# Designing a minibinder for an Altiarchaeales peptidase A2 domain protein

The target is a peptidase A2 domain-containing protein from unclassified Candidatus Altiarchaeales. The sequence used here may be just one domain of it.

Target sequence: MSEAKMEFDYIDNVPIIRATVTNKDKEMSIYFFVDSGADITMIPISAAKRLGFTKWDNKLLFAEGVGGGKIPYFIRKVNISVGNKKFESEIACALSDDVPFLFGRKSFNGTICFNEKRKKIIFNE

Starting binder, 65 residues: SPKIDAGVREAFKFFSIQNLRDMLADLYKMEAKYIAMGGKAAKALADVQRWIKHGEEELARKLAQ

Backbone model:
């Protein structure tokens, strides 16, 4: 059942996938917007805290925010389950709740295809 | 944003002295970049300058202990 190809229907005509994100004994079911413009998967601070990330470590990084400001974040490793596949990924935990849940390119080592005619997102390793 | 600034100040409290020095070095480089870019980077520059001030205050506090 671990096929190289996964297909997901759009949700409400938008490329959103449902994923389970796990850190140790904490997990969340999250609807991510699949954003080809995003390098790294991003979650808001409230979600990061629910996953047990409460110790801020030695490095903040910065993403471009709406209006040209900067959004500070820290990187954490999580396990992500999408369909029948499970993989480890680094994610950006933003120091803000004013960010969307974005699934970024670096979380999947393969191709991501947006088929607007079929309203499907296709992941191929 | 006041909520983001509060989060940054809280994060710096967890940094070691050396990590805070390293973070400030990165912020100084960002500041120089945004000064050179001029008005298009004004909001980014303002954010970075506030965070530099927060980091310097926290570093001084840590060094005084």
């Amino acid at each position: 059942m671990s096929e190289a190809k996964m297909e997901f229907d759009y949700i409400d005509n938008v490329p959103i996938i449902r994923a389970t994100v796990t850190n140790k004994d904490k997990e969340m079911s999250i609807y991510f917007f699949v954003d080809s413009g995003a390098d790294i998967t991003m979650i808001p601070i409230s979600a990061a805290k629910r996953l047990g990330f409460t110790k801020w470590d030695n490095k903040l990084l910065f993403a471009e925010g709406v209006g040209g400001g900067k959004i500070p974040y820290f990187i954490r490793k999580v396990n992500i389950s999408v369909g029948n596949k499970k993989f480890e990924s680094e994610i950006a935990c933003a120091l803000s709740d004013d960010v969307p849940f974005l699934f970024g390119r670096k979380s999947f080592n393969g191709t991501i295809c947006f088929n607007e005619k079929r309203k499907k997102i296709i992941f191929n390793e | 944003s006041p909520k983001i600034d509060a989060g940054v100040r809280e994060a710096f409290k967890f940094f070691s002295i050396q990590n805070l020095r390293d973070m400030l070095a990165d912020l100084y480089k960002m500041e120089a970049k945004y000064i050179a870019m001029g008005g298009k980077a004004a909001k980014a520059l303002a954010d970075v300058q506030r965070w530099i001030k927060h980091g310097e205050e926290e570093l001084a506090r840590k060094l005084a202990q």

The site includes a target loop from Thr54 to Leu60, the strand residues Phe62, Gly68 to Lys70, Pro72 and Phe74, and the loop residues Leu95 and Ser96. A helix contributes Ile45 and Lys49. The binder faces this surface with three helices.

Nothing here is measured in an assay: all structures and effects on binding come from a model. Each candidate carries mutations in the binder and is compared with the template, the best design up to that point.

## 1. Val8Leu

When it comes to Val8Leu, predicted binding gets much worse. Binder Val8, in helix 1, rests against target Pro72, and with leucine the model cannot place the binder reliably. Both side chains are hydrophobic, so the trouble may be leucine's extra length in a tight space.

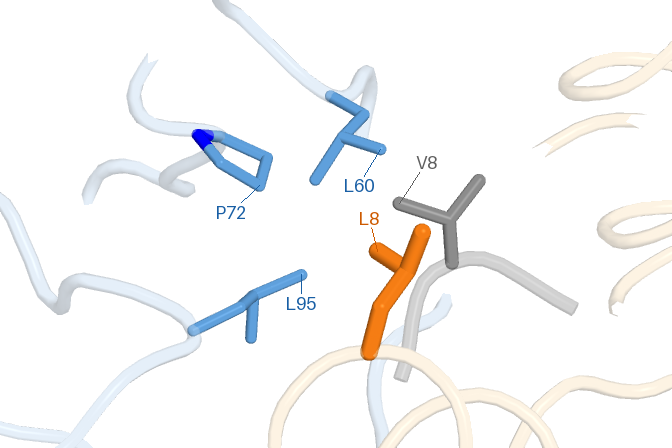
Val8Leu near target Leu60, Pro72 and Leu95, with the old side chain gray, the new one orange and target residues blue. Only one of the repeated predictions is pictured each time, with dashes for its possible hydrogen bonds; the text goes by what most predictions agree on, which may be fewer bonds.

## 2. Ala44Val

Modeling suggests that with Ala44Val the binder loses affinity. This helix 3 position touches target Lys70 as either residue, but binder Tyr34 no longer lies against that lysine, and binder Asp47 loses its hydrogen bond to the lysine's backbone. The bulkier valine may push these neighbors out of position.

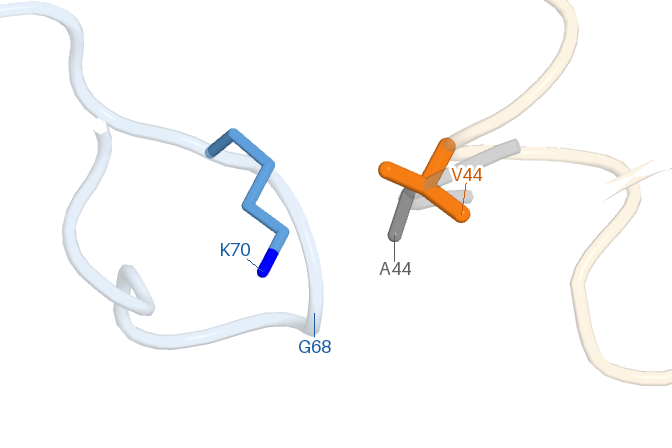
Ala44Val with target Gly68 and Lys70.

## 3. Lys43His/Trp51Gln

The Lys43His/Trp51Gln variant's predicted affinity sinks far below the template's. In helix 3 of the template, Lys43 meets target Gly69, while Trp51 spans target Phe62, Lys70 and Pro72. The candidate has no dependable bound structure. Losing the broad indole ring is a plausible cause, although the two mutations cannot be judged separately.

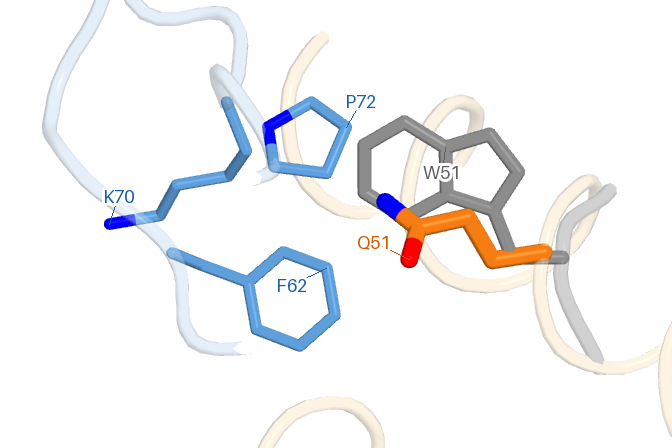
Trp51Gln, with the variant laid onto the template's pose, beside target Phe62, Lys70 and Pro72.

## 4. Gly7Leu

In the Gly7Leu variant, the binder's modeled hold on the target is much stronger. Gly7, in helix 1, only grazes target Leu95. Leucine reaches target Ile45, Trp56 and Leu95, and binder Glu10 also comes to rest against Trp56. The new side chain appears to fill a vacant hydrophobic patch, and leucine generally suits a helix better than glycine does. This candidate becomes the template.

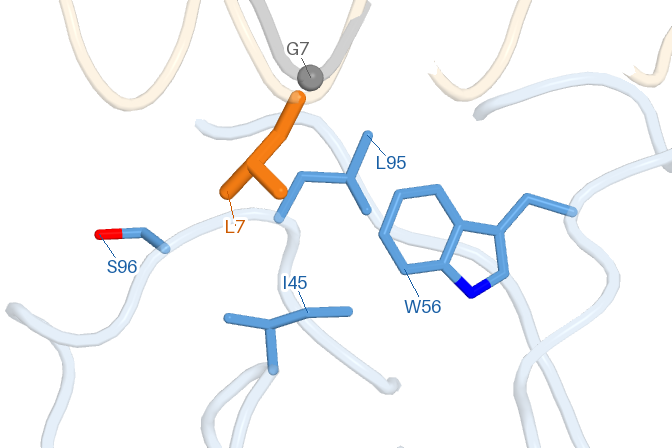
Gly7Leu with target Ile45, Trp56, Leu95 and Ser96.

## 5. Phe15Gln

With Phe15Gln, predicted binding gets much worse. Phe15, in the loop after binder helix 1, lies along target Trp56, Asp57 and Asn58. Glutamine still touches Asp57 and hydrogen-bonds to the backbone of Trp56 and Asn58. Elsewhere, binder Ala11 gains target Leu60 while binder Met23 loses target Phe62. The new hydrogen bonds, which compete with water, apparently cannot make up for the aromatic surface.

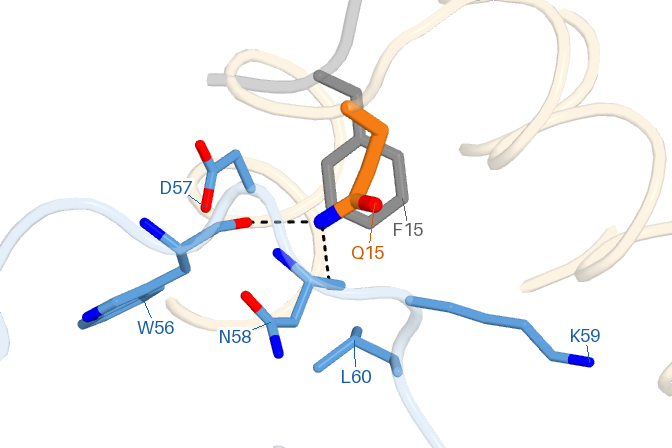
Phe15Gln with target Trp56, Asp57, Asn58, Lys59 and Leu60.

## 6. Asp47Tyr

Modeling suggests that Asp47Tyr costs the binder a great deal of affinity. Asp47, in helix 3, hydrogen-bonds to the backbone of target Lys70, and with tyrosine the binder's placement becomes uncertain. A large ring probably cannot stand in for a short carboxylate so close to the target strand.

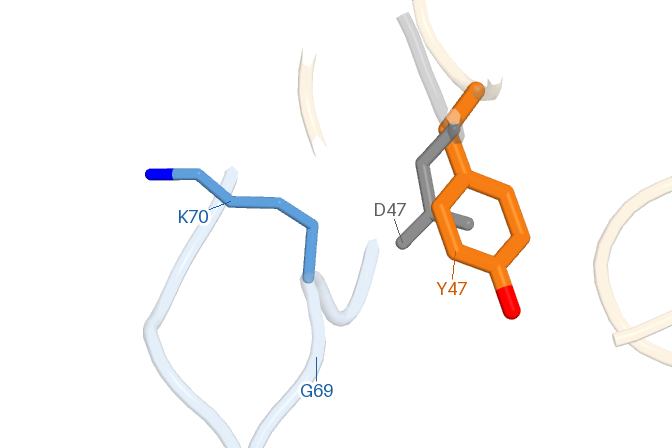
Asp47Tyr with target Gly69 and Lys70.

## 7. Leu7Ile

The Leu7Ile variant's computed affinity falls far below the template's. Where leucine nestles among target Ile45, Trp56 and Leu95, its isomer yields no trustworthy complex. Isoleucine branches right beside the backbone, so this patch seems to select for shape as well as hydrophobicity.

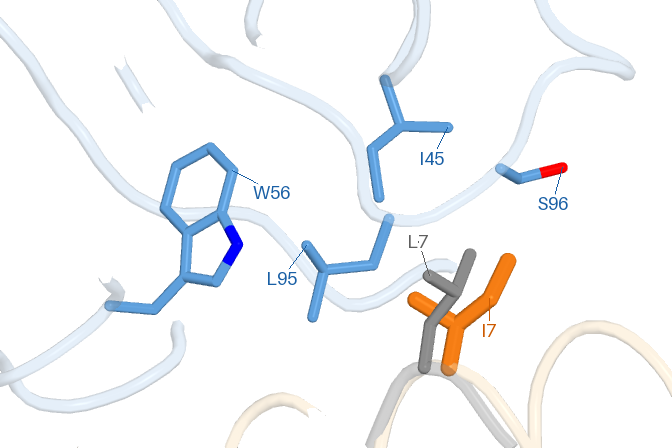
Leu7Ile with target Ile45, Trp56, Leu95 and Ser96.

## 8. Met30Val

In the Met30Val variant, the predicted hold is much weaker. Met30, in helix 2, leans on target Phe62, whereas the shorter valine makes no lasting contact with the target. The other side of the interface shifts too: binder Leu7 and Glu10 leave target Trp56, binder Ala11 and Phe15 meet target Phe74, and binder Phe12 meets target Leu60. Methionine's reach may help seat the whole binder.

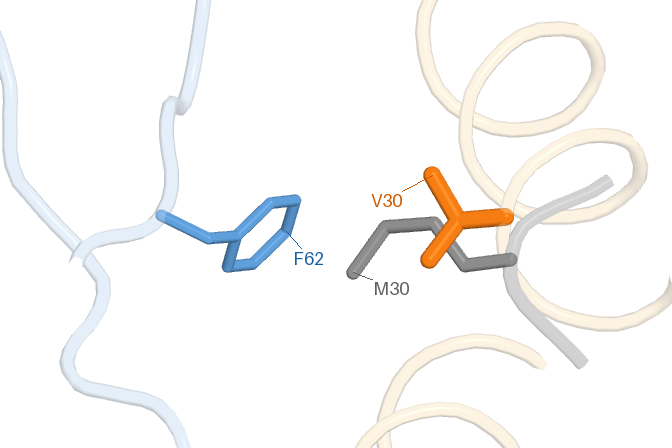
Met30Val with target Phe62.

## 9. Leu7Ser

As for Leu7Ser, modeled binding gets worse. Serine keeps target Leu95 but gives up Ile45 and Trp56. Binder Glu10 also leaves Trp56, while binder Ala11 and Phe15 pick up target Phe74. A small polar side chain presumably leaves the hydrophobic patch underfilled. The setback is milder than with isoleucine, so a poorly fitting shape may cost more than a gap.

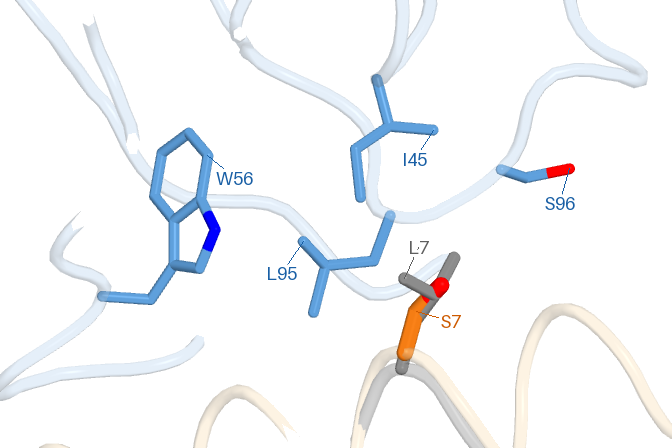
Leu7Ser with target Ile45, Trp56, Leu95 and Ser96.

## 10. Asp26Tyr

Modeling suggests that with Asp26Tyr the binder loses much of its affinity. Asp26, in helix 2, forms a salt bridge with target Lys59. Tyrosine contacts target Phe62 instead, and binder Glu10 parts from target Trp56. The lost charge, the added bulk or both could be responsible.

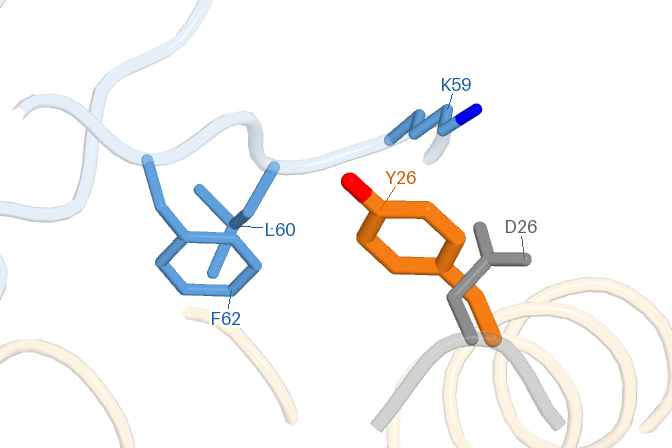
Asp26Tyr with target Lys59, Leu60 and Phe62.

## 11. Ala11Glu/Leu27Ala

The Ala11Glu/Leu27Ala variant's expected affinity drops far below the template's. In the template, Ala11 of helix 1 sits against target Trp56 and Leu27 of helix 2 against target Phe62. The model finds no convincing arrangement for the candidate. One mutation brings a charge up to an aromatic ring and the other removes hydrophobic surface, so either could do harm.

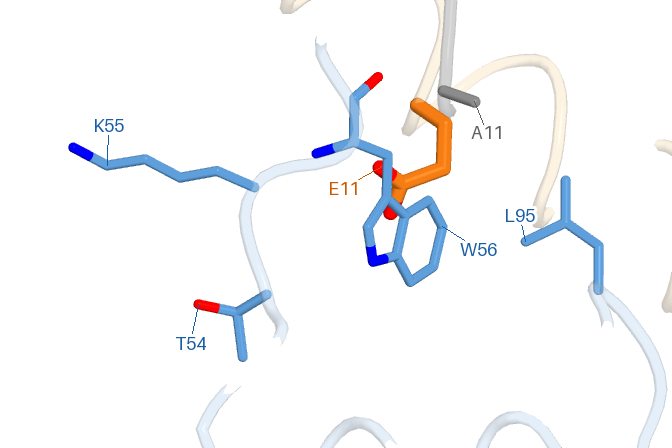
Ala11Glu, with the variant laid onto the template's pose, beside target Thr54, Lys55, Trp56 and Leu95.

## 12. Asp22Ser

In the Asp22Ser variant, the computed hold is essentially unchanged. Neither side chain at this helix 2 position engages the target consistently, which probably explains why the charge is dispensable. The template keeps Asp22.

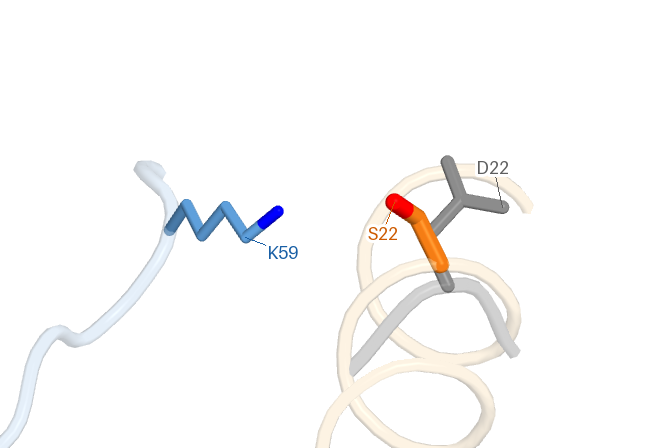
Asp22Ser with target Lys59.

## 13. Met30Gln

When it comes to Met30Gln, predicted binding gets worse. Glutamine preserves the contact with target Phe62, yet binder Leu7 and Glu10 again leave target Trp56, and binder Ala11 and Phe15 gain target Phe74. The loss is smaller than with valine. Together the two results suggest that length helps here, and that a nonpolar side chain of that length suits the ring best.

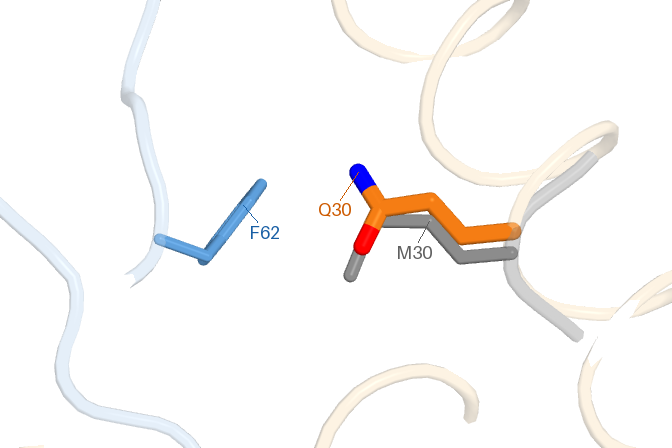
Met30Gln with target Phe62.

## 14. Val8Arg/Ala11Gly

Modeling suggests that with Val8Arg/Ala11Gly the binder's affinity falls steeply. In the template these helix 1 residues touch target Pro72 and Trp56, respectively, and the candidate cannot be positioned with confidence. Arginine may overfill the space, as leucine seems to, while glycine removes a methyl group and can loosen a helix. Their separate effects are unknown.

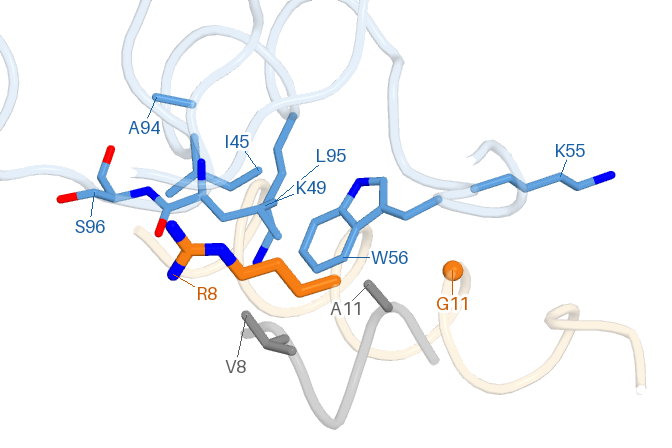
Val8Arg/Ala11Gly, with the variant laid onto the template's pose, beside target Ile45, Lys49, Lys55, Trp56, Ala94, Leu95 and Ser96.

## 15. Glu10Leu

The Glu10Leu variant's predicted affinity lands far below the template's. Glutamate and leucine both lie against target Trp56 from helix 1, so the contacts do not explain the drop. Making a side chain more hydrophobic beside an aromatic ring is no guarantee of a gain.

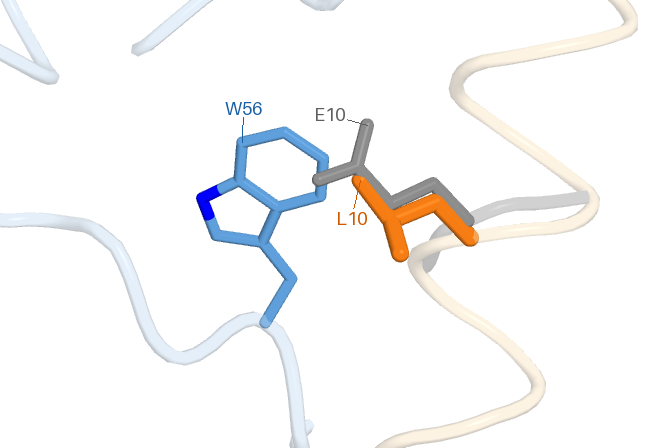
Glu10Leu with target Trp56.

## 16. Met23Gln/Asp26Glu

In the Met23Gln/Asp26Glu variant, the modeled hold is stronger. In helix 2, Met23 touches target Leu60 and Phe62. Glutamine gives up Phe62 but stays against Leu60 and hydrogen-bonds to its backbone. Glu26 loses Asp26's salt bridge to target Lys59 and has no persistent target partner.

The new hydrogen bond may drive the gain, but neither mutation is tested alone. The salt bridge is evidently not essential in this setting, so its loss may not fully account for the Asp26Tyr result. This candidate becomes the template.

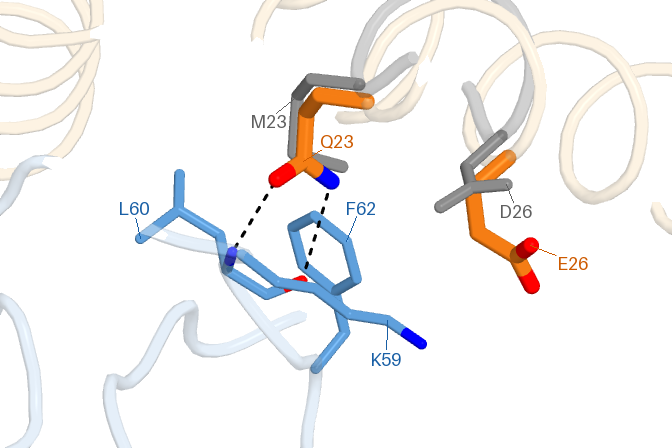
Met23Gln/Asp26Glu with target Lys59, Leu60 and Phe62.

## The final design

The best design overall is Gly7Leu/Met23Gln/Asp26Glu. It is predicted to bind far better than the starting binder, and its interface is modeled with confidence.

Final sequence: SPKIDALVREAFKFFSIQNLRDQLAELYKMEAKYIAMGGKAAKALADVQRWIKHGEEELARKLAQ

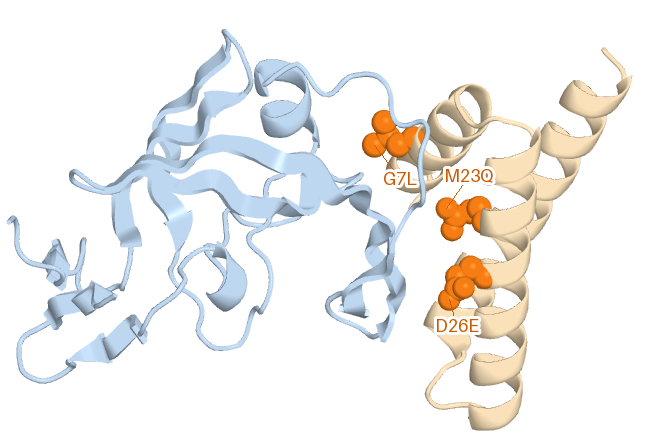
The whole final complex, with the target pale blue, the binder pale orange and the side chains that differ from the start as orange spheres.

## What this target wants from a binder

Along helix 1 and the following loop, the predictions favor closely fitted side chains. Leucine at binder position 7, against target Ile45, Trp56 and Leu95, gives the largest modeled gain. Val8 is preferred to leucine at target Pro72, Glu10 to leucine at target Trp56, and aromatic Phe15 to glutamine along the target loop.

In helix 2, they favor long, nonpolar Met30 against target Phe62, and Gln23, bonded to target Leu60's backbone, in combination with Glu26. Position 22 tolerates serine. In helix 3, they favor a small Ala44 beside target Lys70, with Asp47 bonded to that lysine's backbone. Binder Ala11, Leu27, Lys43 and Trp51 also sit in the interface and are sensible to keep, though they are changed only in paired mutations.

The predictions disfavor extra bulk at binder positions 8 and 44, tyrosine at 26 or 47, side chains that branch next to the backbone at 7 or 30, and polar replacements at 7, 15 or 30.